Biochemist: How does a helical minibinder grip a site where charged arginines sit among aromatic and aliphatic side chains? That is the problem posed by this SRPBCC family protein from Actinomycetes.

The target is: MNERWPTIDLDPVRRLHALAAGIRGAHVTEAHVDAPFERVWSLLGDLEGGFGQVVTDMERLRVVHRQGERVEALARSRYGMRARLRGVQRPGWCWLQSRFLLIGVAATPEGPGTRVAFTGGVRLPSRAALISLGVRREGVRSVENLTALL

The 94-residue starting binder is: NKKEEEKIAKKLVKKYMKQVKKMEKKLKKYKKYLKKKGYKDLVEDVEEALDAVSQLKELLAKNATKLKDVMVLGRLVAMAQILLAYIERKIKNL

Structural biologist: The binder faces the site with helices 2 and 3. All structures and effects on binding here come from computational prediction, and none from bench measurements. Each candidate is built on the incumbent, the best design so far, and compared with it.

Biochemist: What does E44D+R75I do?

Structural biologist: It scores below the incumbent. Binder E44 on helix 2 normally forms a salt bridge with target R99, and R75 on helix 3 forms one with target E138. The candidate cannot be placed reliably, and the pair does not separate the two effects.

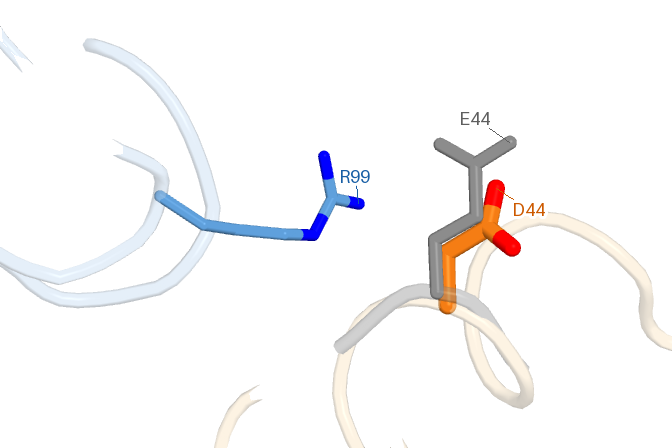
E44D beside target R99, with the old side chain gray, the new one orange and the target blue. Dashes in these pictures mark polar contacts in a single prediction; the text counts only contacts that most of the models share.

Biochemist: And E44D alone?

Structural biologist: That is also predicted to be damaging. Aspartate keeps the charge but is one methylene shorter, so glutamate's packing against target R99 may matter too. The new geometry is too uncertain to tell.

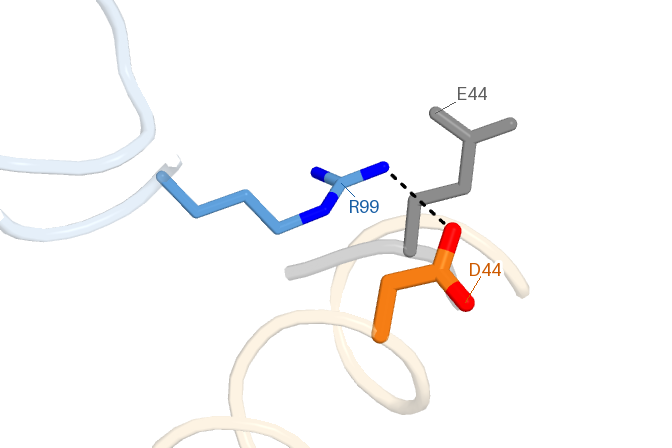
E44D with target R99.

Biochemist: How about E48D+L56F, both on helix 2?

Structural biologist: It falls below the incumbent, with no dependable pose. Binder E48 hydrogen-bonds to target S98 and the backbone of R99 and F100, while L56 only grazes target M81. A shorter acid might miss those bonds, though the bulkier phenylalanine could also be responsible.

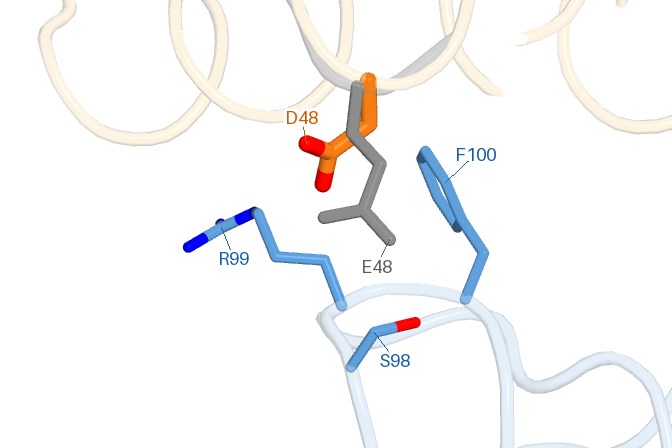
E48D overlaid on the earlier pose, with target S98, R99 and F100.

Biochemist: What happens with E48M+L83W?

Structural biologist: The pair is predicted to be damaging, and its placement is unresolved. Methionine lacks glutamate's hydrogen-bonding oxygens, and tryptophan may crowd the spot where L83, on helix 3, rests against target F100 and V122. Either could explain the loss.

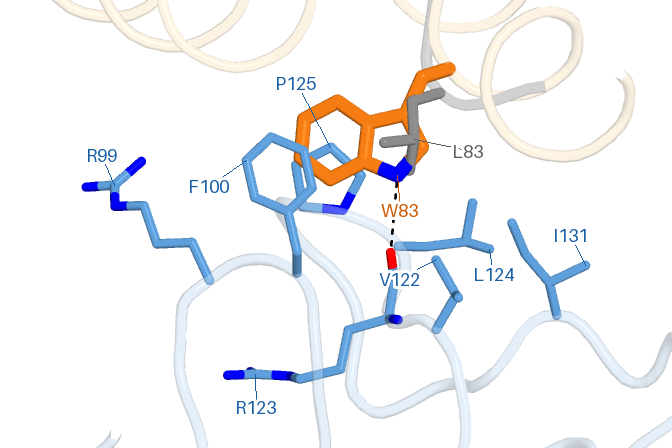
L83W among target residues including F100, V122, L124 and I131.

Biochemist: And D41E, a longer acid on helix 2?

Structural biologist: It scores below the incumbent. Binder D41 engages target R99 through a salt bridge and a backbone hydrogen bond. The extra methylene may upset that arrangement, but no trustworthy pose emerges.

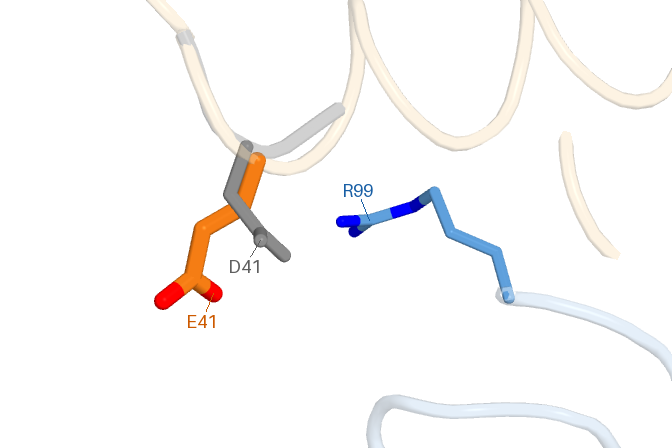
D41E superimposed on the earlier pose, near target R99.

Biochemist: What about L83I?

Structural biologist: It scores far above the incumbent and replaces it. Isoleucine meets target F100 and V122 just as leucine does, while binder L76 loses its packing against target M81. Branching nearer the backbone may fit this hydrophobic patch better, but the contacts alone do not explain so large a gain.

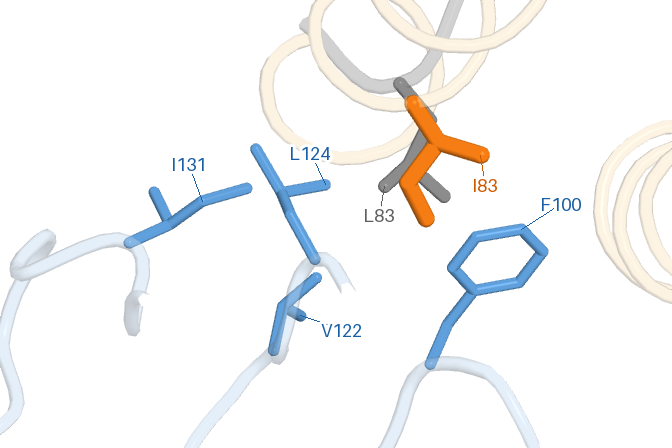
L83I with target F100, V122, L124 and I131.

Biochemist: How does L59D fare, on helix 2?

Structural biologist: It is predicted to be severely damaging, leaving the binder's position uncertain. L59 lies against target G80 and M81. Aspartate probably sacrifices that nonpolar contact and brings a charge that is costly to bury.

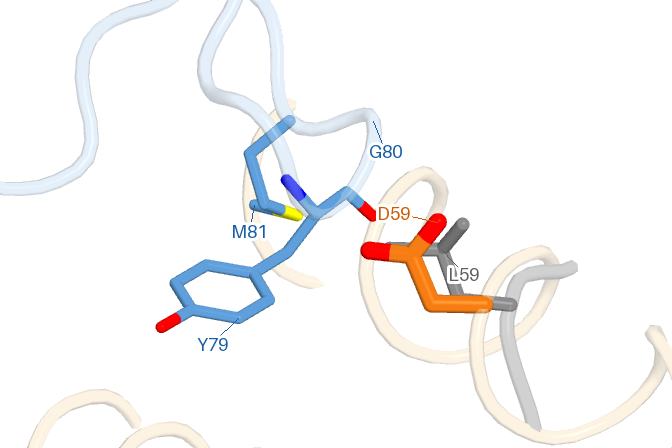
L59D overlaid on the earlier pose, with target Y79, G80 and M81.

Biochemist: What does the charge reversal R89E do on helix 3?

Structural biologist: It is predicted to be tolerated, scoring about level. Binder R89 packs against the like-charged target R127, and glutamate turns that into a salt bridge. Perhaps competition from water makes the pairing worth little. The incumbent keeps R89.

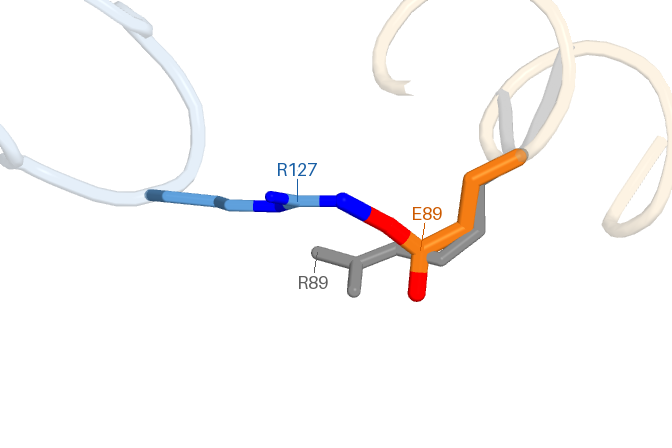
R89E beside target R127.

Biochemist: And E48Q+I83T?

Structural biologist: This candidate scores far below the incumbent and has no reliable placement. Glutamine removes the charge facing the target's S98 to F100 loop, while threonine offers target F100 and V122 a smaller, more polar surface. Both are plausible causes.

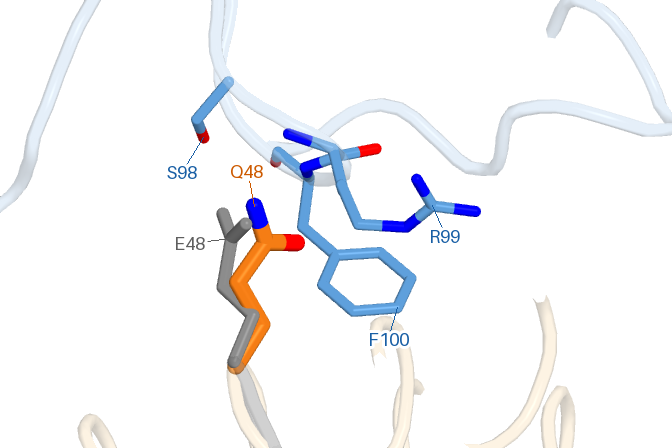
E48Q superimposed on the earlier pose, with target S98, R99 and F100.

Biochemist: What comes of L59W?

Structural biologist: It is predicted to be highly damaging, again without a settled pose. Tryptophan may be too large for leucine's place against target G80 and M81. Taken with L59D, this suggests that both size and polarity matter there.

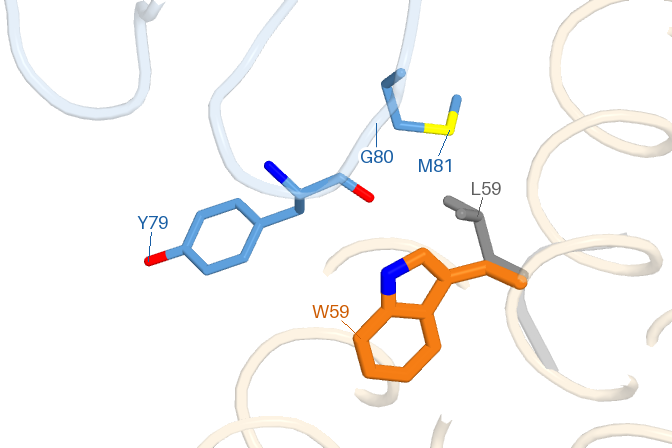
L59W overlaid on the earlier pose, near target Y79, G80 and M81.

Biochemist: How about D51L, on helix 2?

Structural biologist: It scores far below the incumbent. Binder D51 merely brushes target R82, and leucine finds no consistent partner, so the contacts leave the drop unexplained. Longer-range attraction between the acid and the arginine is one possibility.

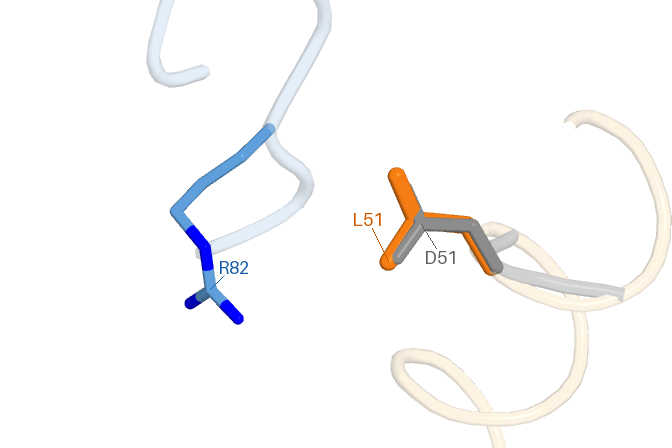
D51L with target R82.

Biochemist: What about L73Y+L76I, on helix 3?

Structural biologist: The pair is predicted to be advantageous and becomes the incumbent. Binder L73 has no stable target contact, whereas tyrosine lightly touches target Y79. At binder position 76, isoleucine packs against target M81, which leucine only skims. Either substitution could supply the gain.

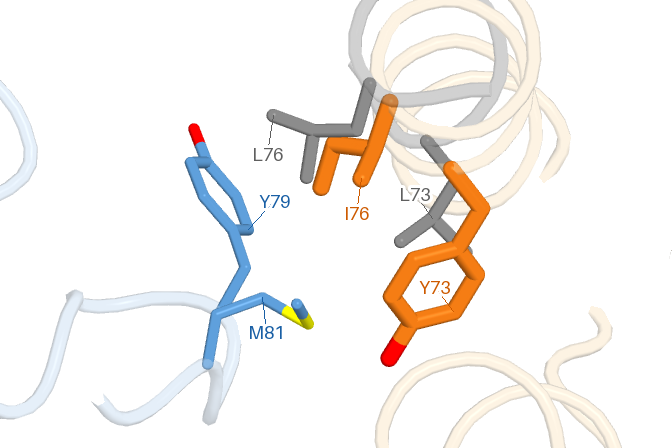
L73Y+L76I with target Y79 and M81.

Biochemist: And L67V+Y73L, on the same helix?

Structural biologist: It scores about level, so the incumbent stays, with L67 and Y73. Neither side chain at binder position 67 steadily engages the target, and restoring L73 removes the light touch on target Y79. That points to I76 as the main source of the preceding gain, although L67V clouds the comparison.

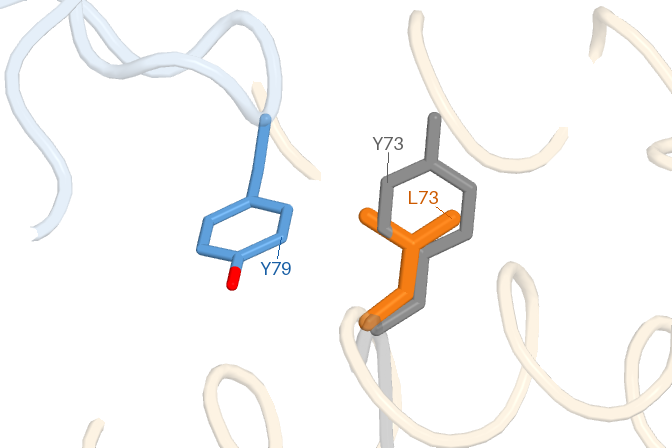
Y73L beside target Y79.

Biochemist: What does D41W+D45Q do on helix 2?

Structural biologist: It is predicted to be damaging. Both aspartates lose their salt bridges to target R99. W41 makes no lasting contact, and Q45 packs against R99 instead of target F100. Binder E48 gains a salt bridge to R99 and binder A49 meets F100, but these apparently do not compensate.

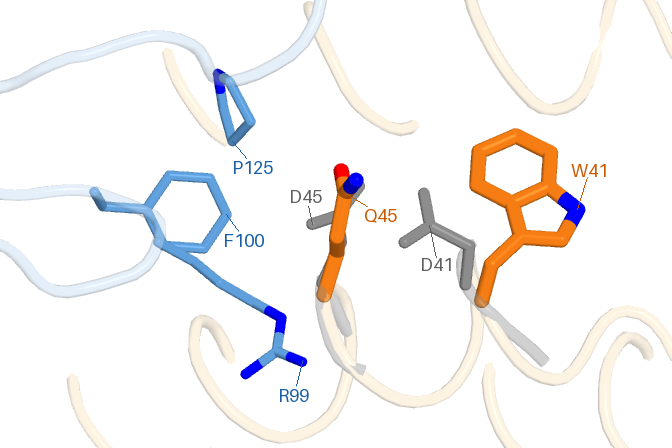
D41W+D45Q with target R99, F100 and P125.

Biochemist: How does E44D+L59M compare?

Structural biologist: It scores far below the incumbent. Yet D44 keeps the packing and salt bridge with target R99, and M59 still meets target G80 and M81. Binder D41 loses its backbone hydrogen bond to R99, while binder E58 gains a salt bridge to target R82. Since E44D is unfavorable alone, it may disturb the fit around R99, but methionine's share is unknown.

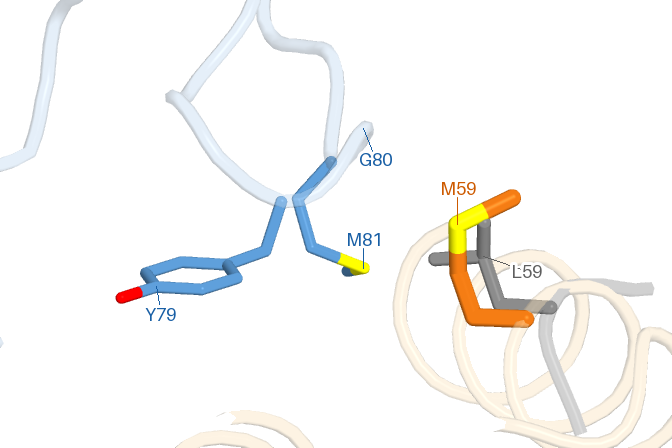
L59M with target Y79, G80 and M81.

Biochemist: And E48I?

Structural biologist: That substitution is predicted to be strongly damaging, with no credible pose. Isoleucine's side chain cannot make glutamate's hydrogen bonds to target S98 and the R99 backbone. Here position 48 changes alone, supporting the inference that it needs a carboxylate with glutamate's reach.

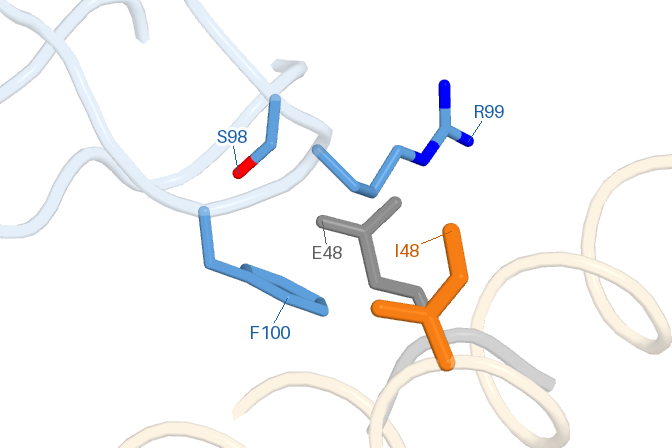
E48I overlaid on the earlier pose, with target S98, R99 and F100.

Biochemist: What about D69M, on helix 3?

Structural biologist: It scores above the incumbent and is carried forward. Binder D69 has no regular partner on the target, whereas methionine packs against target Y79. Binder Y73 now also packs against Y79 and hydrogen-bonds to its backbone, and binder E48 regains a hydrogen bond to the target's F100 backbone. A flexible nonpolar side chain against the aromatic ring plausibly helps seat this end of the helix.

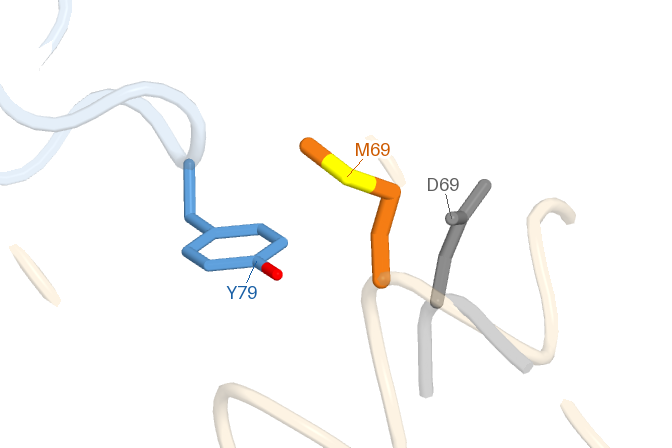
D69M beside target Y79.

Biochemist: Which design is best overall?

Structural biologist: The one carrying D69M+L73Y+L76I+L83I, which scores far above the start and has a confidently predicted interface.

Its sequence is: NKKEEEKIAKKLVKKYMKQVKKMEKKLKKYKKYLKKKGYKDLVEDVEEALDAVSQLKELLAKNATKLKMVMVYGRIVAMAQIILAYIERKIKNL

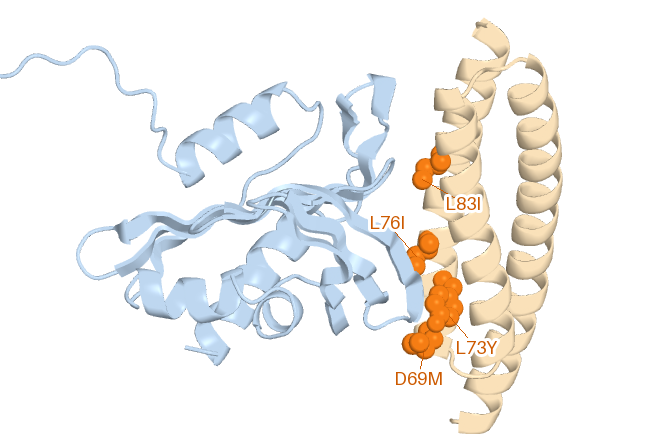
The whole final complex, with the target pale blue, the binder pale orange and side chains that differ from the start as orange spheres.

Biochemist: So what does this target want from a binder?

Structural biologist: The predictions favor an acidic cluster on helix 2, with D41, E44 and D45 around target R99, and E48 hydrogen-bonded to the loop that carries it. They also favor closely fitted nonpolar side chains: I83 against target F100 and V122, L59 and probably I76 against target M81, and M69 against target Y79.

Other modelled contacts go untested. Binder Q55 and E58 make polar contacts with target R82, binder M79 and I82 cover target V122, I131 and L133, and binder Y86 lies against target F100 and the stretch from L124 to R127.

The predictions argue against lengthening D41, shortening E44, stripping charge from the acidic cluster, exchanging D51 for leucine, or putting an acid or a bulky ring at position 59. An extra salt bridge at position 89 brings no evident gain. What they favor is acids of the appropriate length beside hydrophobic residues of the appropriate shape.